Mutating a minibinder against a ribonuclease P protein

The target was the ribonuclease P protein component from Alphaproteobacteria, modelled with this sequence: MAMPGFILQMRKRAEGEADGIRVGFTCSKKVGNAVARNRAKRRLREVARLALPDQGVDGMDYVLVGRQGSTAILPFCQLQDDFAKALGILHGKLR

The starting binder was a miniprotein of 65 residues: QNFIVFPSPEVAAAVLRFLMQPGTYRLKDLHDMSPEAKAALKRLFAAAGVELGEDDEIENEVEPQ

Predicted complex (target, then binder):
């Protein structure tokens, strides 16, 4: 699911794989220079760290993909709100 | 809605399994990935604003759990 500041993908893991919540952060090196990429990944990591203990589903993989020109720039509160929104929408589709 | 739809559960699993492997990878070096899964990965990054070529690098980080 694409949000203004990232793309969120989730998948329930197969039985027999590791338990718990796993989170991945991915970007292409074409997204920006090392400073921009590191900032983008740090911001996504923090968003996930704050939200997933309460909103995460056990046994689920979450991957956040950095977006060119936005992940490093958008207000952090927007990233937070959008992540919570994306989780709500995607978890609702699991029902 | 801005959903990224995979063509099959198998393709989705292959893409996400790759993205959960920490490291830096070039698209041409993904020998275990089917052409269909590579195409899906390219579509994912196109949605992120990046057109991936075979020599372009993807950086995957995974939080320890």

The site ran across a sheet of target strands and onto the neighboring helices. The binder's second strand paired with the target backbone at V23, F25, C27 and K29, placing acidic side chains near the target's K29, R37, K41 and R45. Two binder helices covered the sheet around target I7, T26, V63 and V65, and the binder's N-terminal loop lay beside the target's first residues.

All structures and outcomes here were computed rather than measured, so every effect on binding should be read as a prediction. Each design was made from, and compared with, the best sequence up to that point, called the parent sequence.

The mutation E59->Q, in the binder's second strand, scored about level with the parent sequence. The glutamate had formed salt bridges with target R37 and K41. Glutamine, similar in shape but uncharged, replaced them with a hydrogen bond to R37 and kept the backbone pairing with target C27. The charge appeared dispensable, but removing it brought no advantage, so E59 stayed.

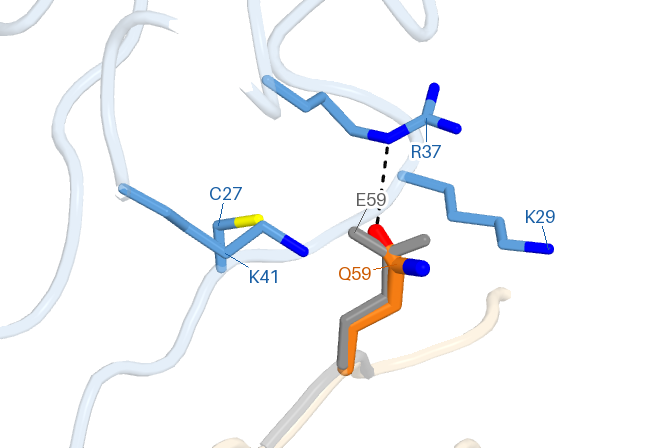
E59->Q is shown with the old side chain in gray, the new one in orange, and target C27, K29, R37 and K41 in blue. The close-ups each come from a single predicted structure, whose polar contacts are dashed; the description keeps to bonds found in a majority of the models.

In the N-terminal loop, F3->M left predicted binding essentially unchanged. Phenylalanine had rested against target M1, I89, L90 and K93, and methionine reached all of these except I89. A flexible nonpolar chain seemed an adequate substitute for the ring on this patch. The parent sequence kept F3.

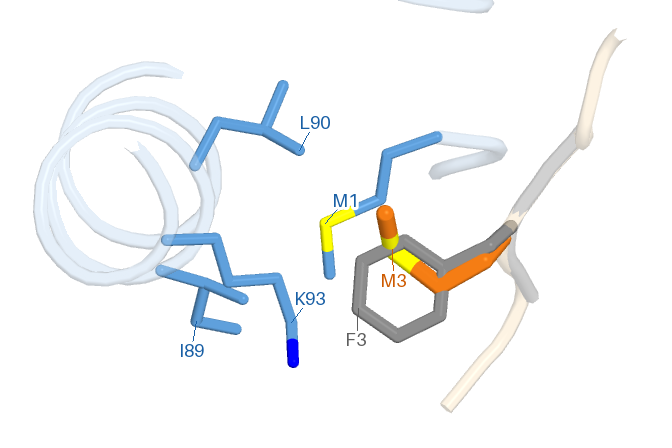
F3->M is shown beside target M1, I89, L90 and K93.

D56->G, in the loop before the second strand, made no appreciable difference to the prediction and was not kept. Aspartate had formed a salt bridge with target K30, whereas glycine made no lasting contact. Ion pairs on a protein surface often contribute little because water competes for both charges, which may have been the case here.

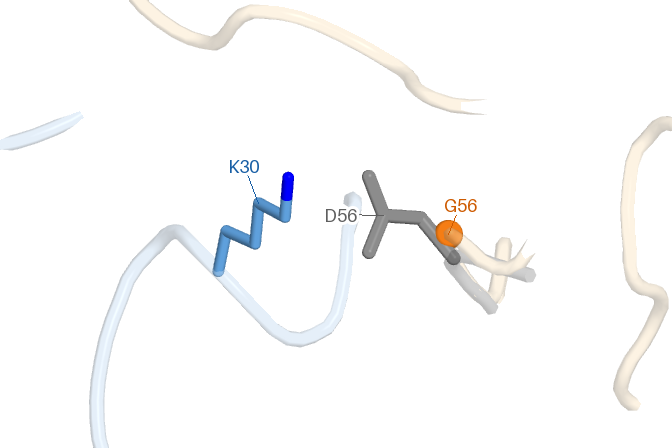
D56->G is shown with target K30.

The design carrying E59->A scored neither above nor below the parent sequence to any real degree. Alanine gave up the salt bridges to target R37 and K41 and the contact with K29, leaving only the backbone hydrogen bond to target C27. Together with the glutamine variant, this suggested that strand pairing could hold the position with little help from its side chain. E59 again stayed.

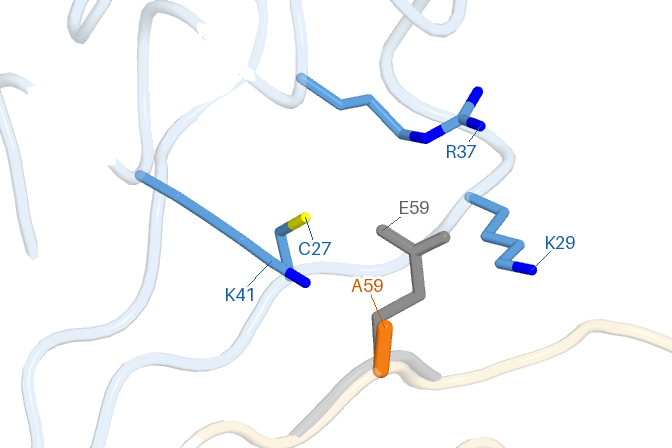
E59->A is shown among target C27, K29, R37 and K41.

L16->I, in the first helix, was predicted to bind about as well as the parent sequence and was set aside. Leucine had touched target Q9, R11 and V63. Its isomer, which branches closer to the backbone, kept R11 and V63 and exchanged Q9 for target D61. Either shape apparently gave this part of the sheet enough nonpolar cover.

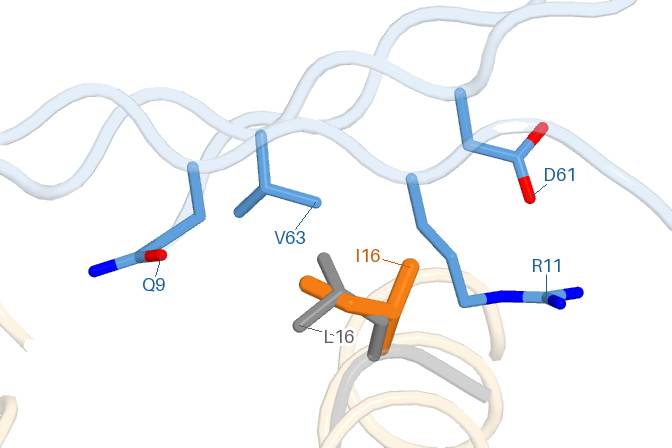
L16->I is shown against target Q9, R11, D61 and V63.

The double mutation T24->I/E61->M, with one change in each binder strand, scored on a par with the parent sequence. Isoleucine settled against target K29, which threonine had only grazed. Methionine lost the glutamate's salt bridges to target K41 and R45, but lay against F25 and K41 and preserved the backbone bond to F25. Binder E59 also lost its bridge to target R37. New packing may have offset the lost ion pairs, or neither may have mattered much. Neither mutation was retained.

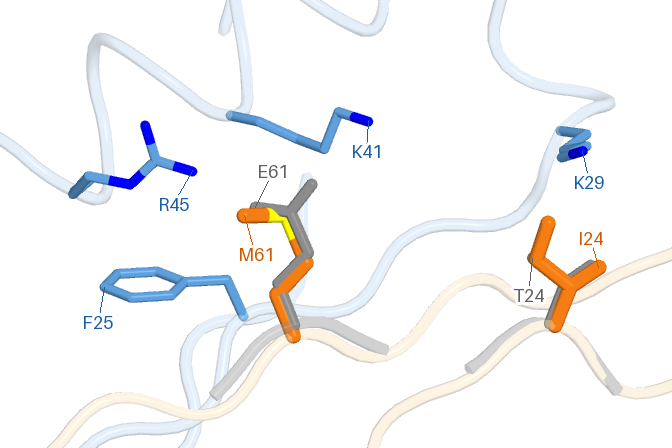
T24->I/E61->M is shown with target F25, K29, K41 and R45.

Near the binder's N-terminus, N2->V had a neutral predicted effect and was dropped. Asparagine and valine made the same main-chain hydrogen bond with target A2. Because that bond used no side-chain atoms, it was plausibly indifferent to the exchange of a polar residue for a nonpolar one.

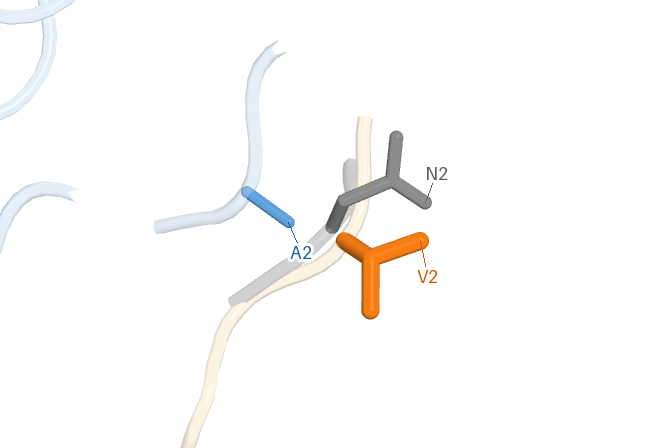
N2->V is shown next to target A2.

With V50->A, in the loop after the second helix, the design scored much as the parent sequence did. Valine had leaned on target S28 and K30, while the shorter alanine only brushed these and V31. The lost packing seemed to have contributed little, and the parent sequence remained as it was.

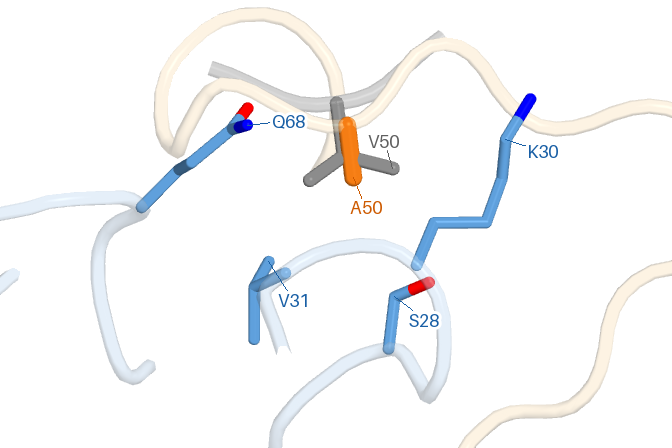
V50->A is shown near target S28, K30, V31 and Q68.

I58->Y, in the second strand, was predicted neither to improve nor to impair binding. Isoleucine had made glancing contact with target T26, C27 and S28, and the larger tyrosine sat more firmly on S28. Some contacts disappeared elsewhere, including that of binder F45 with target C27. The added bulk brought no net benefit and was not adopted.

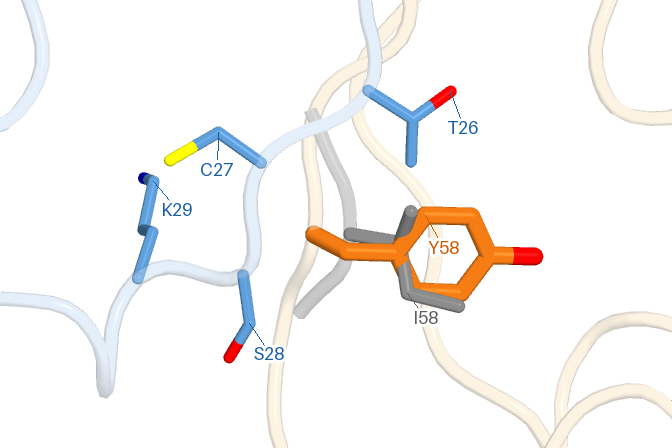
I58->Y is shown alongside target T26, C27, S28 and K29.

A48->L, in the second helix, was predicted to impair binding. Alanine had fitted against target R67 while its backbone bonded to that of target Q68. Leucine reached target I7 and V65 as well as R67, but the Q68 bond was lost, as was the hydrogen bond from the backbone of binder A47 to R67. Binder L44 and V50 also parted from target V65 and S28, respectively. The larger side chain probably wedged the helix end away from the target loop, and A48 was retained.

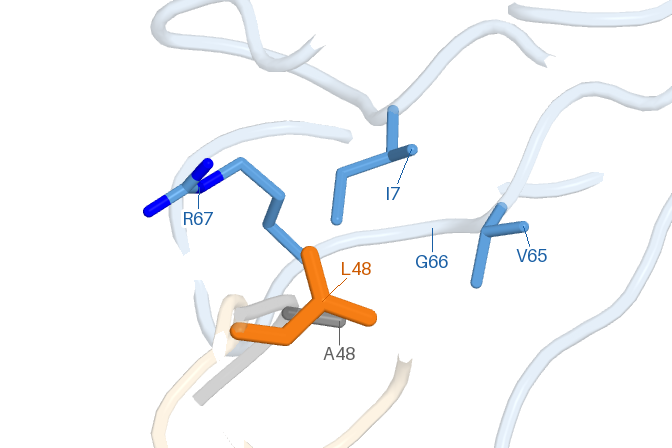
A48->L is shown with target I7, V65, G66 and R67.

P64->R, at the end of the second strand, scored above the parent sequence. Proline had made no persistent contact, and arginine only skimmed target D19, I21 and R22. The adjacent binder Q65 gained a backbone bond with target I21 and contacts with V23 and L52. Proline fits poorly in regular strands, so its removal may have helped the pairing extend. However, the same Q65 contacts had appeared in neutral designs and could not fully explain the gain. R64 entered the parent sequence.

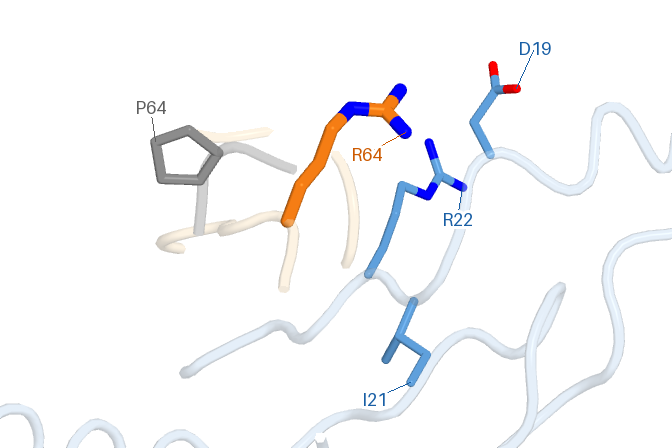
P64->R is shown near target D19, I21 and R22.

V5->E/E57->Q, changing the N-terminal loop and the start of the second strand, was predicted to improve binding. Binder position 5 stayed clear of the target with either side chain. At position 57, glutamine kept the backbone pairing and packing with target K29 and replaced the salt bridge with a hydrogen bond. The backbones of binder I4 and E59 gained hydrogen bonds to target Q9 and T26, respectively. Neither mutation was tested alone, so the credit could not be divided, and both were carried forward.

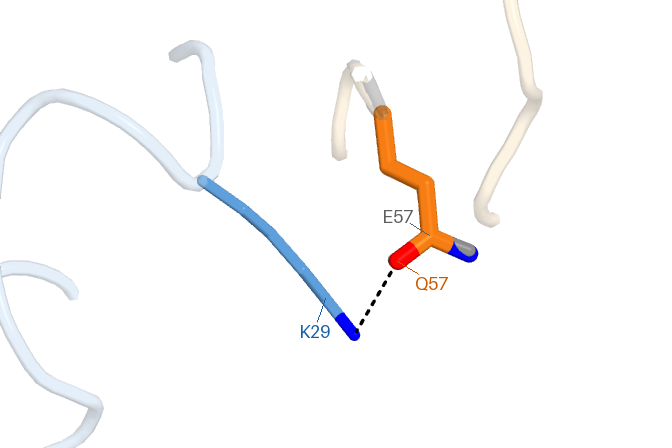
E57->Q is shown with target K29.

The design with A12->K, in the first helix, scored above the parent sequence and replaced it. Alanine had not engaged the target, but lysine was long enough to donate a hydrogen bond to the backbone of target M10. Elsewhere, binder R64 bonded to the backbone of target D19, while the bond from binder I4 to target Q9 was lost. The lysine's reach to a main-chain acceptor offered a reasonable explanation for the gain.

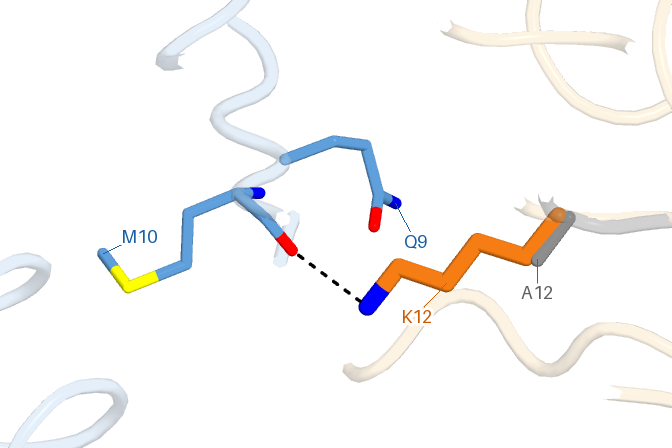
A12->K is shown beside target Q9 and M10.

K12->F/L19->D, both in the first helix, scored far below the parent sequence and was discarded. Phenylalanine lay along target Q9, M10 and R11 but could not make the lysine's hydrogen bond. Leucine had covered target T26 and V63, whereas aspartate touched only V63. Holding a carboxylate against a nonpolar surface strips away water without supplying a partner, which made position 19 a likely source of the penalty, although the two effects were not separated.

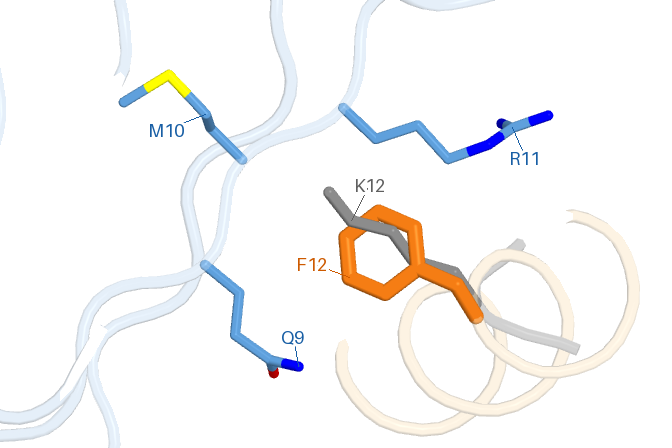
K12->F is shown against target Q9, M10 and R11.

For N2->P, in the N-terminal loop, predicted binding stayed about the same. Proline lost the asparagine's packing against target A2 but kept the backbone hydrogen bond. Since proline has no amide hydrogen, its carbonyl presumably served as the acceptor. As with valine, the side chain seemed to matter little, and N2 remained.

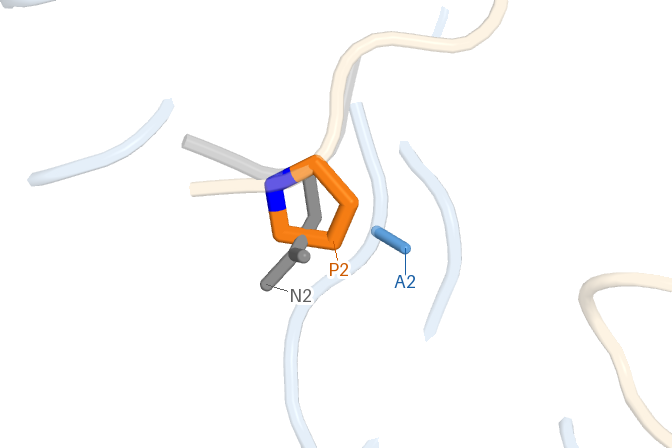
N2->P is shown with target A2.

A48->W, in the second helix, was predicted to impair binding severely and was rejected. Tryptophan spread over target I7, V65, G66 and R67, yet the backbone bond to target Q68 and the bond from binder A47 to target R67 both vanished, just as with leucine. The penalty grew with side-chain size, suggesting that extra nonpolar contact could not compensate for losing the close approach of the helix.

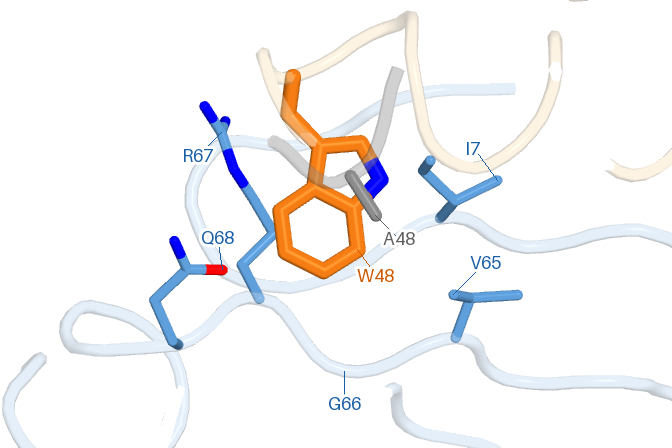
A48->W is shown among target I7, V65, G66, R67 and Q68.

In the second strand, E63->D scored about even with the parent sequence and was not taken up. Although shorter by a methylene group, aspartate preserved the backbone bond with target V23, the contact with F25 and the salt bridge with R45. Binder R64 moved near the like-charged target R22 without evident net cost. Either acid appeared to fit.

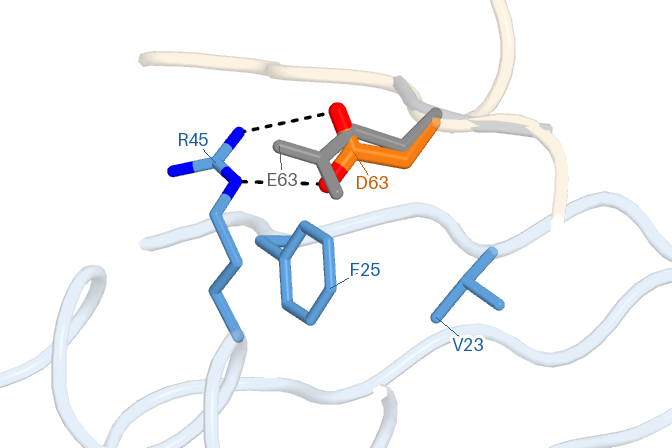
E63->D is shown beside target V23, F25 and R45.

E61->S, in the middle of the same strand, produced no clear change in predicted binding, so E61 stayed. Serine gave up the salt bridges with target K41 and R45, but touched target F25 and maintained the backbone bond to it. This agreed with the methionine variant in suggesting that the position did not depend on a negative charge.

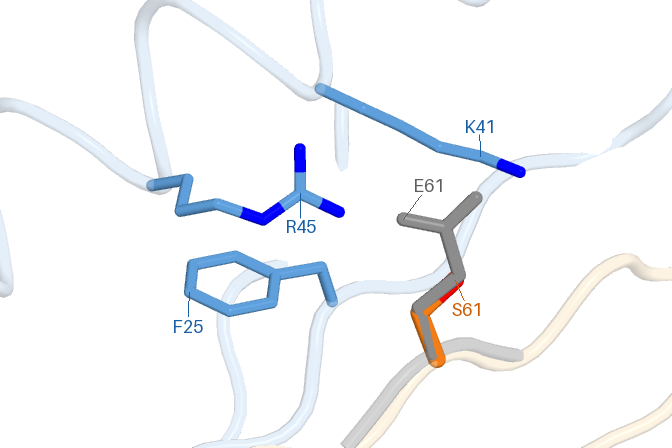
E61->S is shown with target F25, K41 and R45.

The best design overall carried V5->E/A12->K/E57->Q/P64->R, scored far above the starting binder and had a confidently predicted interface. Its sequence was: QNFIEFPSPEVKAAVLRFLMQPGTYRLKDLHDMSPEAKAALKRLFAAAGVELGEDDQIENEVERQ

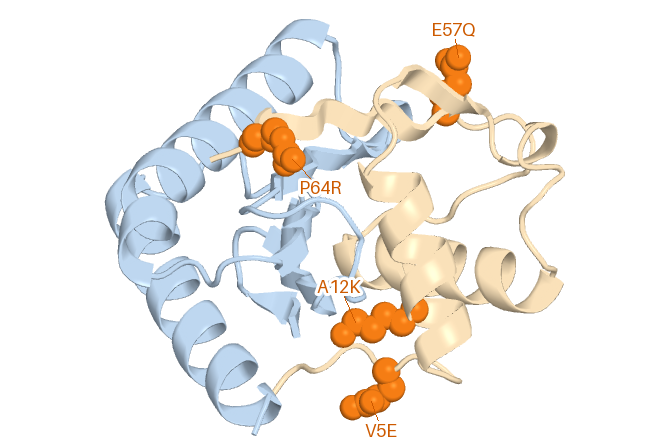
The whole final complex is shown with the target in pale blue, the binder in pale orange, and the side chains that differ from the start as orange spheres.

Against this target, the predictions favored a binder strand paired along the edge of the sheet, with binder positions 57, 59, 61, 63 and 65 bonded through their backbones to target K29, C27, F25, V23 and I21. Although this surface was basic, the salt bridges from binder positions 56, 57, 59 and 61 could each be given up without a net penalty, and position 63 accepted either acid. Arginine was preferred to proline at binder position 64, lysine was preferred to alanine at position 12, where it reached the backbone of target M10, and binder E5 and Q57 were favored as a pair.

The modelled nonpolar interface rested on binder L16, L19, M20, L44 and F45, which covered the sheet around target V63 and V65, with binder F3 on a separate patch. Similar nonpolar residues were tolerated at positions 3 and 16, while 20, 44 and 45 went untested. The predictions favored keeping binder position 48 as small as alanine, so that the helix end could bond to target R67 and Q68. They argued against bulk at that position, and against the combination of an acid at position 19 with an aromatic ring in place of K12.